# Substitutions in a minibinder against an OsmC-like protein

The target was an OsmC-like protein from Actinomycetota.

Target sequence: MEHHMTESAAPTTTAPETGGTGPGHRSVTLTRTSHGEFDVTNARGGTIHIGTGESDDFTPVELLLTAIAGCSAVDVDFITAKRAEPTEFTVVSEGVKTKSAEKGNHMEDLEVTFRVRFPEGPEGDKAREMLPRSIAQSRDRLCTVSRTVQLGTPITMVED

Its binding site combined a helical surface, where hydrophobic side chains lay among lysines and arginines, with loops that included a glycine-rich stretch near the N-terminus. The binder was an 83-residue helical miniprotein.

Starting binder sequence: GVLGFKDIRKLYKEMDIEEDYLEFVEILKEFAEEVIEDPNYSEEEKEEMREALEELREIEEEEDPDEAIFRLLVLFNEYFGWN

In silico complex, binder last:
């Protein structure tokens, strides 16, 4: 097994894509545009804006909640929609910002609430039956974002 | 050309799961076996496919079609799905 990082290795015969946006690595770049305001770009050219809550821009805490909801919503949608298209699909993600001397600022009481409805009939019944199981599978295995939060994955911060 | 993960995801979206899920299990097993034998994939990717193969074989033995389908949908989204 060859296990090393050679950034100079040209990918003329790149490994096939394994999922998501390519191999396991994920990346965004955040650039300051003014005091407390930032643009974020992903590897595919998409952009979003981040602010402090003084404007309509999303805040970093709101993006955490968005990432939690969105990751789980994709799991649930891609499973249940194979049985029936939903007629309603709304997810509320919420939490309480708190502080303690030991932990500093953090979020507690994170909760994701699914409101998903399906048409009447045999297909809708099957999708509806799957819904609570799909949510549990997202929470316990599939949702990369939720699993990362639950595991408390360490963050390394460095100055370049 | 060569069947890739994007082709597998397209098939998932287009397939009638209730009619075709056992055929899809076979397609996933064959694809996973191809990944395992392909030197261009990492050992981590190959190990994921070995895990998927083990579960796909269990799904084939599931006597309740609705349970088999649910397990297949979860497995697909875990090992073959989107980010």
């Amino acid at each position: 097994m060859e296990h090393h990082m050679t950034e100079s290795a040209a990918p003329t015969t790149t490994a096939p894509e394994t999922g998501g946006t390519g191999p396991g690595h994920r990346s965004v770049t955040l650039t300051r545009t003014s005091h407390g305001e930032f643009d974020v770009t992903n590897a595919r050219g998409g952009t979003i804006h981040i602010g402090t809550g003084e404007s309509d821009d999303f805040t970093p805490v709101e993006l955490l909640l968005t990432a939690i909801a969105g990751c789980s919503a994709v799991d649930v949608d891609f499973i249940t929609a194979k049985r029936a298209e939903p007629t309603e699909f709304t997810v509320v993600s919420e939490g309480v910002k708190t502080k303690s001397a030991e932990k500093g600022n953090h979020m507690e009481d994170l909760e994701v609430t699914f409101r998903v409805r399906f048409p009447e009939g045999p297909e809708g019944d099957k999708a509806r039956e799957m819904l609570p199981r799909s949510i549990a599978q997202s929470r316990d295995r599939l949702c990369t974002v939720s699993r990362t939060v639950q595991l408390g994955t360490p963050i390394t911060m460095v100055e370049d | 050309g060569v069947l890739g993960f994007k082709d597998i995801r397209k098939l998932y979206k287009e397939m009638d799961i209730e009619e075709d899920y056992l055929e899809f299990v076979e397609i996933l097993k064959e694809f996973a076996e191809e990944v395992i034998e392909d030197p261009n994939y990492s050992e981590e990717e190959k190990e994921e496919m070995r895990e998927a193969l083990e579960e796909l074989r269990e799904i084939e033995e599931e006597e309740d079609p609705d349970e088999a389908i649910f397990r297949l949908l979860v497995l697909f989204n875990e090992y073959f799905g989107w980010n």

Every structure and outcome described here was computed, not measured. All substitutions were in the binder, and each variant was compared with its parent, the best design up to that point.

## Glutamate 78 to aspartate, glycine 81 to leucine, tryptophan 82 to aspartate

When these substitutions entered the parent, predicted binding held steady. In the binder's fourth helix, Asp78 kept the salt bridge to target Arg141. In the tail, Leu81 gained packing against target Phe78, while Asp82 gave up the tryptophan's contact with that ring. One hydrophobic contact may have replaced the other, though the binder also shifted. The parent was kept.

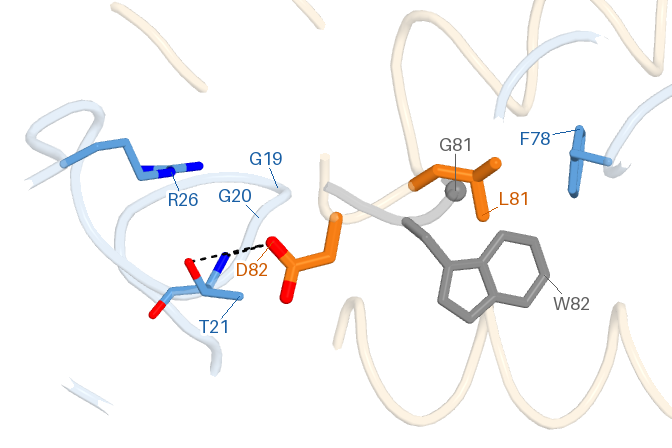
Tryptophan 82 to aspartate and glycine 81 to leucine near target Gly20, Arg26 and Phe78, with old side chains gray, new ones orange and target residues blue. These views use one predicted model apiece and draw its polar contacts as dashes; the discussion ignores those that don't recur across predictions.

## Glutamate 14 to glutamine, glutamate 18 to leucine, tyrosine 41 to threonine

Predicted affinity was diminished in this variant. Binder Glu18, in the second helix, had formed salt bridges with target Arg83 and Lys126, whereas leucine only rested against Arg83. Positions 14 and 41 had no steady target contact before or after. The lost charge pairs may have contributed, but the binder also moved, and no single substitution could be blamed.

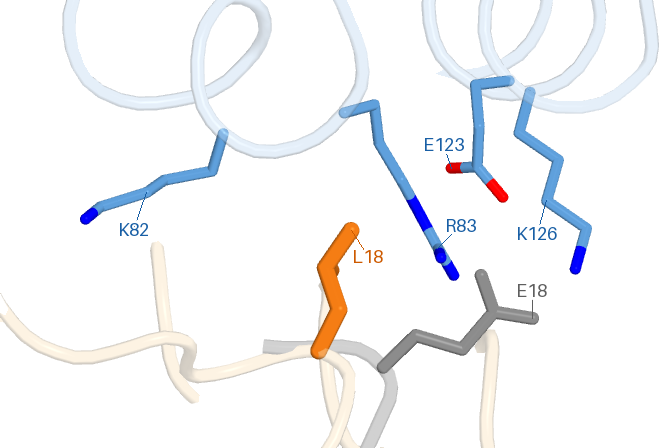
Glutamate 18 to leucine beside target Lys82, Arg83 and Lys126.

## Phenylalanine 5 to proline, lysine 6 to methionine, aspartate 66 to isoleucine

The verdict on this set was greatly reduced predicted binding. Binder Asp66, in the fourth helix, had paired with target Arg83 and Lys126, but isoleucine merely grazed Arg83. In the first helix, positions 5 and 6 both lost touch with target Glu17. Either loss could have mattered, as could proline's tendency to disturb a helix.

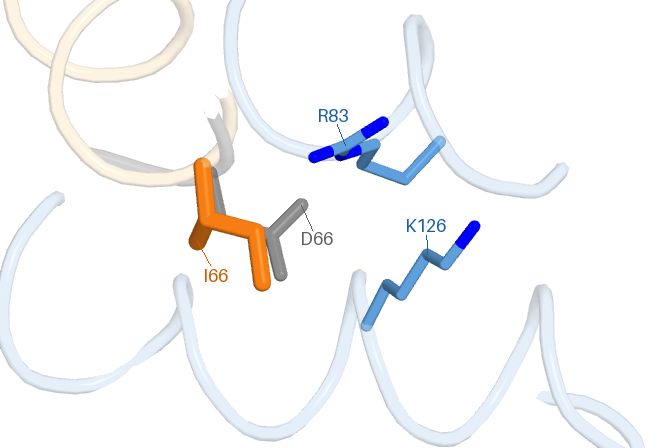
Aspartate 66 to isoleucine beside target Arg83 and Lys126.

## Lysine 6 to serine

This substitution spared predicted affinity. The lysine had only brushed target Glu17, while serine formed hydrogen bonds to it, including a backbone one. These brought no clear gain, perhaps because bonds to an exposed loop compete with water, and the lysine stayed.

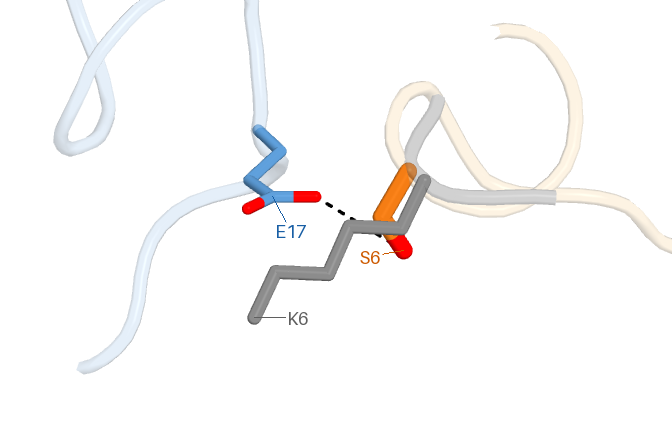
Lysine 6 to serine beside target Glu17.

## Aspartate 66 to tyrosine

With tyrosine at this position, modelled binding declined. The salt bridges to target Arg83 and Lys126 vanished, leaving a glancing contact with target Met130. Made alone, this substitution suggested that the basic patch needed a carboxylate here, which neither tyrosine nor the earlier isoleucine could supply.

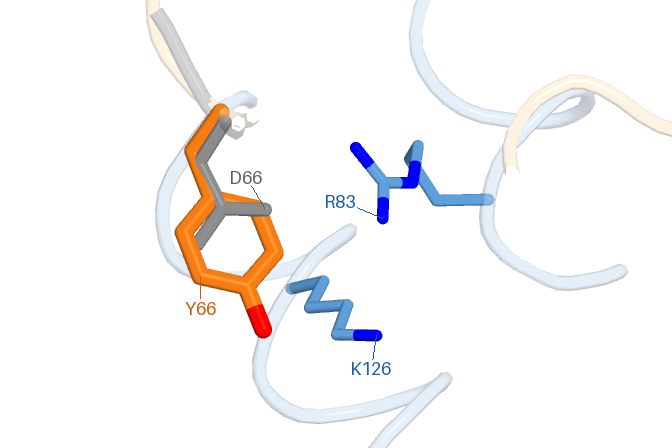
Aspartate 66 to tyrosine beside target Arg83 and Lys126.

## Tyrosine 41 to histidine, isoleucine 69 to glycine, leucine 73 to arginine

Predicted affinity fell far below the parent's. Binder Leu73, in the fourth helix, had nestled against target Ile79, Lys82 and Met130. Arginine still reached Ile79 and Met130 but brought a positive charge close to target Arg83, while Gly69 lost the isoleucine's packing on that same residue. Position 41 remained out of contact. Repulsion, lost packing and a more flexible helix probably shared the cost.

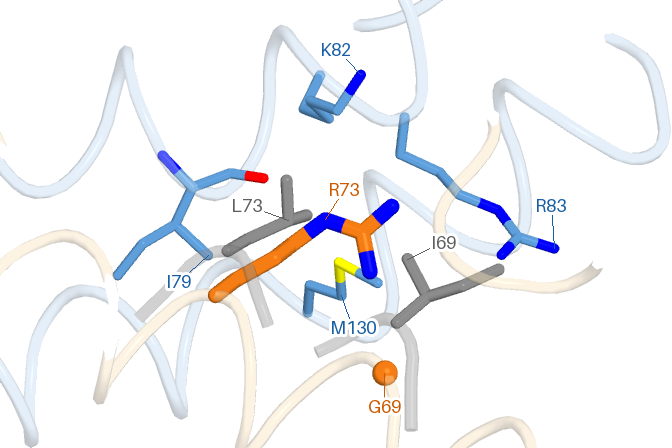
Leucine 73 to arginine and isoleucine 69 to glycine near target Ile79, Lys82, Arg83 and Met130.

## Lysine 6 to arginine, glutamate 44 to tyrosine, asparagine 77 to valine

The verdict here was unchanged predicted binding. In the fourth helix, valine packed against target Asp75, Ile79 and Leu142, where asparagine had made only light contacts. Binder Arg6 skimmed target Glu17, and Tyr44 in the third helix found no steady partner. Valine seemed suited to this largely nonpolar spot, but the binder shifted and its Lys13 lost a backbone hydrogen bond to target Lys82. The parent was kept.

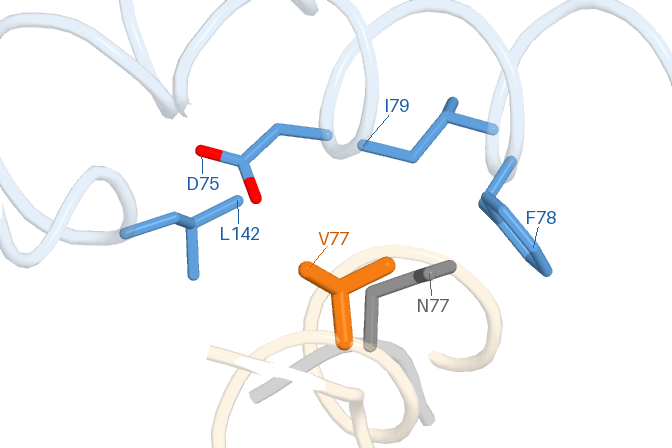
Asparagine 77 to valine among target Asp75, Phe78, Ile79 and Leu142.

## Lysine 6 to arginine, glutamate 23 to lysine, asparagine 83 to glutamine

This combination left computed affinity about the same. Binder Arg6 now formed a salt bridge and a backbone hydrogen bond with target Glu17. At the C-terminus, glutamine lost the asparagine's hydrogen bond to target Arg26 and its packing on Gly20. Position 23 stayed clear of the target. The gain and loss may have cancelled, or both may have been minor.

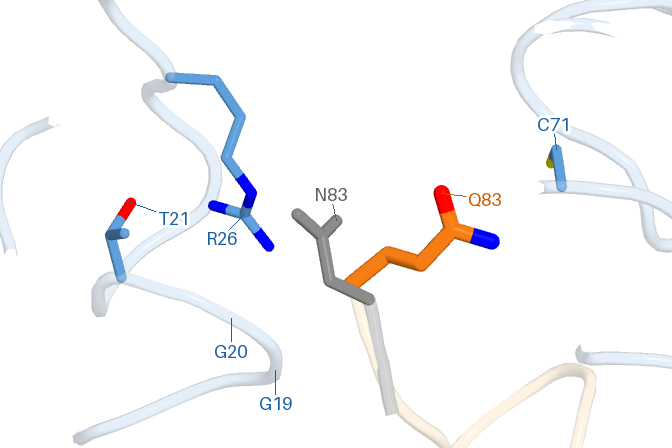
Asparagine 83 to glutamine near target Gly19, Gly20, Arg26 and Cys71.

## Lysine 6 to leucine

When leucine was introduced, predicted binding held steady. Like lysine, it hardly met target Glu17, although the binder shifted. With serine and arginine also tolerated, this side chain appeared to matter little.

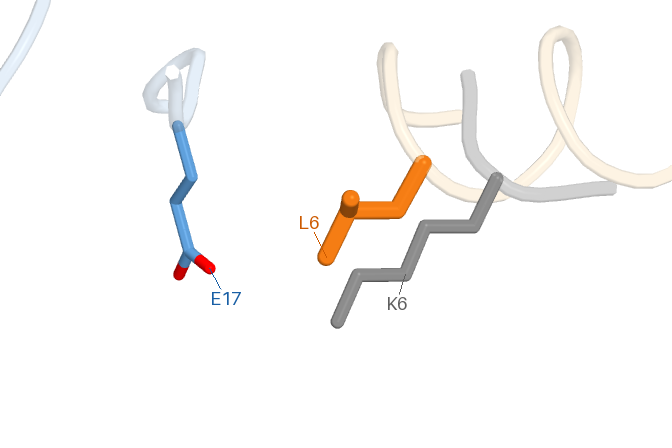
Lysine 6 to leucine beside target Glu17.

## Leucine 73 to tyrosine, asparagine 77 to phenylalanine, tryptophan 82 to isoleucine

Predicted affinity was sharply diminished. Binder Tyr73 kept the leucine's partners, and Phe77 spread across target Val74, Asp75, Phe78 and Leu142. However, binder Ile82 lost the contact with target Phe78, and binder Glu18 lost its salt bridge to target Lys126. Two rings a helical turn apart may have crowded the interface and caused the accompanying shift, though neither was tested alone.

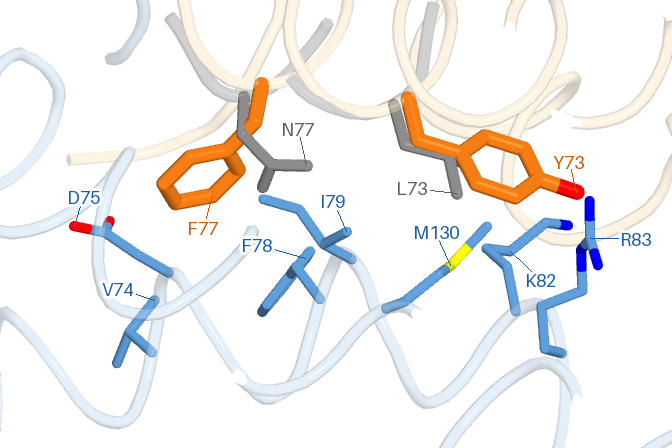
Leucine 73 to tyrosine and asparagine 77 to phenylalanine against target Val74, Phe78, Ile79 and Met130.

## Isoleucine 17 to glutamate

The verdict on glutamate was reduced predicted binding. In the second helix, isoleucine had lain against target Lys82. Glutamate kept that contact and added a salt bridge to target Arg83, but the binder moved and its Lys13 lost the backbone bond to Lys82. The contacts did not clearly explain the decline. Possibly the hydrophobic side chain had helped hold this corner of the binder in shape.

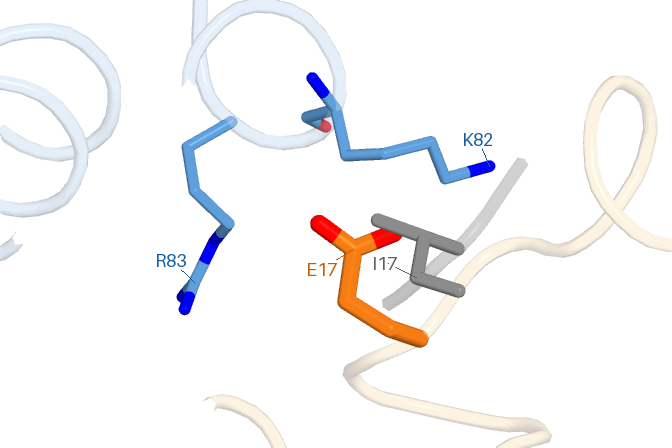
Isoleucine 17 to glutamate beside target Lys82 and Arg83.

## Glutamate 18 to proline, glutamate 44 to tyrosine, asparagine 77 to valine

These substitutions boosted predicted affinity, and all three passed into the new parent. Binder Pro18 traded the salt bridges to target Arg83 and Lys126 for packing on Arg83, so those bridges were evidently dispensable in this setting. Binder Val77 again met target Asp75, Ile79 and Leu142, and Tyr44 grazed target Gly22. As the binder resettled, its Tyr12 gained packing on target Phe78.

The same tyrosine and valine had been neutral alongside Arg6, which pointed to a role for proline, alone or in combination. Near the start of a helix, its rigid ring may have steadied the backbone in a way leucine could not.

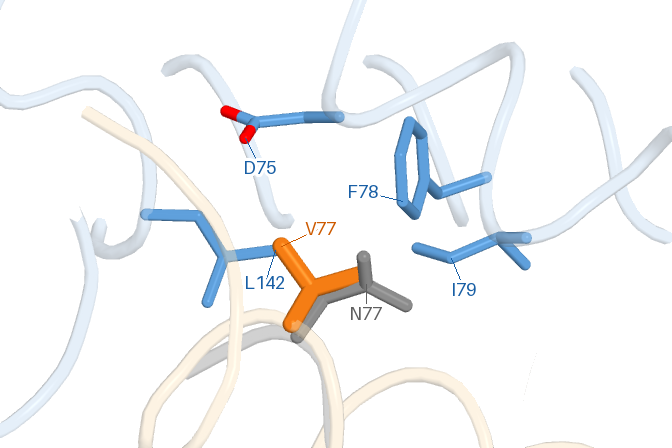
Asparagine 77 to valine among target Asp75, Phe78, Ile79 and Leu142.

## Lysine 13 to glutamine

When glutamine entered the new parent, modelled binding was unchanged. Both side chains, late in the first helix, made only faint contact with target Lys82, so the charge seemed unimportant. The lysine was kept.

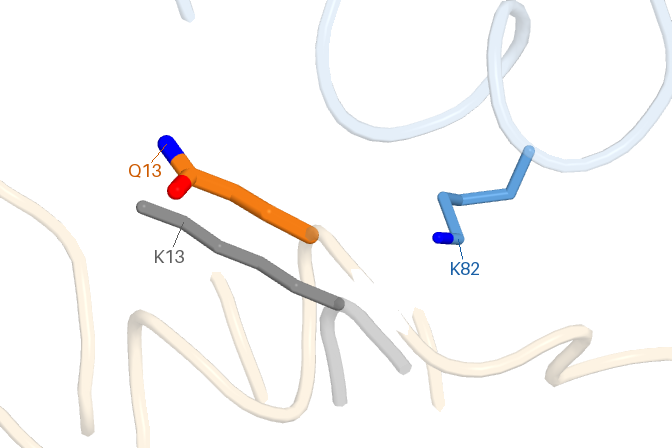
Lysine 13 to glutamine beside target Lys82.

## Glycine 81 to leucine

Predicted affinity improved over the parent, and this variant replaced it. Glycine had made a backbone hydrogen bond with target Gly20, whereas leucine packed on target Val74 and Phe78. Binder Trp82 also gained contact with target Arg26, and binder Phe5 and Lys6 formed backbone bonds to target Glu17. Covering the hydrophobic patch probably drove the gain. In the first variant, the accompanying aspartates or the different parent may have masked this benefit.

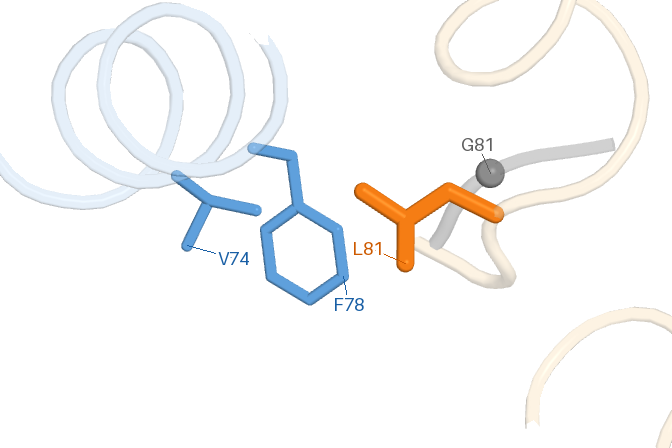
Glycine 81 to leucine against target Val74 and Phe78.

## Tyrosine 12 to histidine, leucine 73 to isoleucine, leucine 81 to tyrosine

This set severely compromised predicted affinity. In the first helix, His12 lost the tyrosine's packing on target Phe78 and its hydrogen bond to that residue's backbone. Binder Ile73 no longer reached target Met130, while Tyr81 kept the leucine's partners. Binder Met15 also lost its backbone bond to target Lys82. The shorter reach at positions 12 and 73 was a plausible cause, but the effects could not be separated.

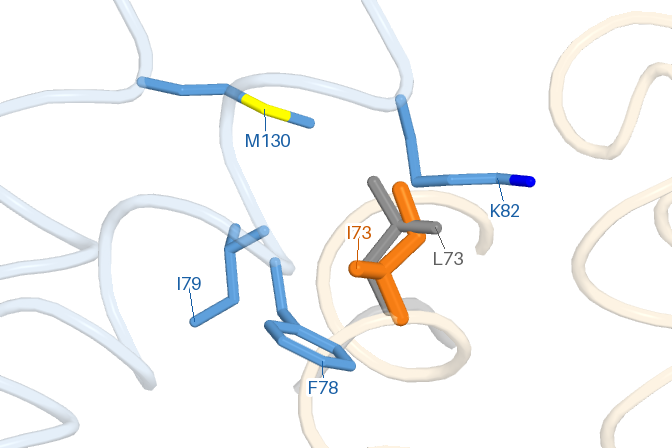
Leucine 73 to isoleucine near target Phe78, Ile79, Lys82 and Met130.

## The final design and what the target favored

The best design carried glutamate 18 to proline, glutamate 44 to tyrosine, asparagine 77 to valine and glycine 81 to leucine. It was predicted to bind better than the start, with a confidently modelled interface.

Final binder sequence: GVLGFKDIRKLYKEMDIPEDYLEFVEILKEFAEEVIEDPNYSEYEKEEMREALEELREIEEEEDPDEAIFRLLVLFVEYFLWN

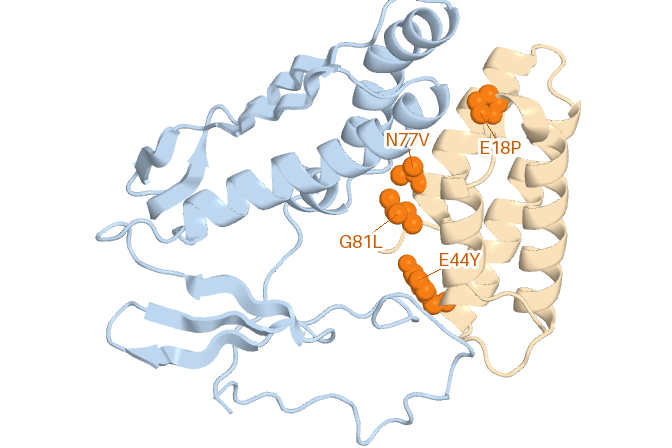
The final complex, with the target pale blue, the binder pale orange and side chains that differ from the start shown as orange spheres.

The predictions favored a hydrophobic face on the binder's fourth helix and tail. Ile69, Phe70, Leu73, Val74 and Val77 together covered target Ile79, Met130, Leu142 and their neighbors, while Leu81 covered target Val74 and Phe78. Acidic binder residues bordered this face: Asp66 paired with target Arg83 and Lys126, Glu67 with Arg133, and Glu78 with Arg141. Binder Tyr12, Ile17 and Pro18 gathered around target Lys82. Single substitutions supported Asp66, Ile17 and Leu81 most directly, whereas binder Phe70, Val74 and Glu67 were never varied.

The predictions argued against removing the acid at binder position 66 or adding one at 17. Every variant that replaced Leu73, whether with a charged, aromatic or beta-branched residue, fared much worse, although always alongside other substitutions. Positions 6 and 13 were tolerant, and extra polar contacts from position 6 brought no clear gain. Overall, the models favored well-fitted aliphatic side chains on the target's hydrophobic patches, with the aspartate at its basic edge preserved.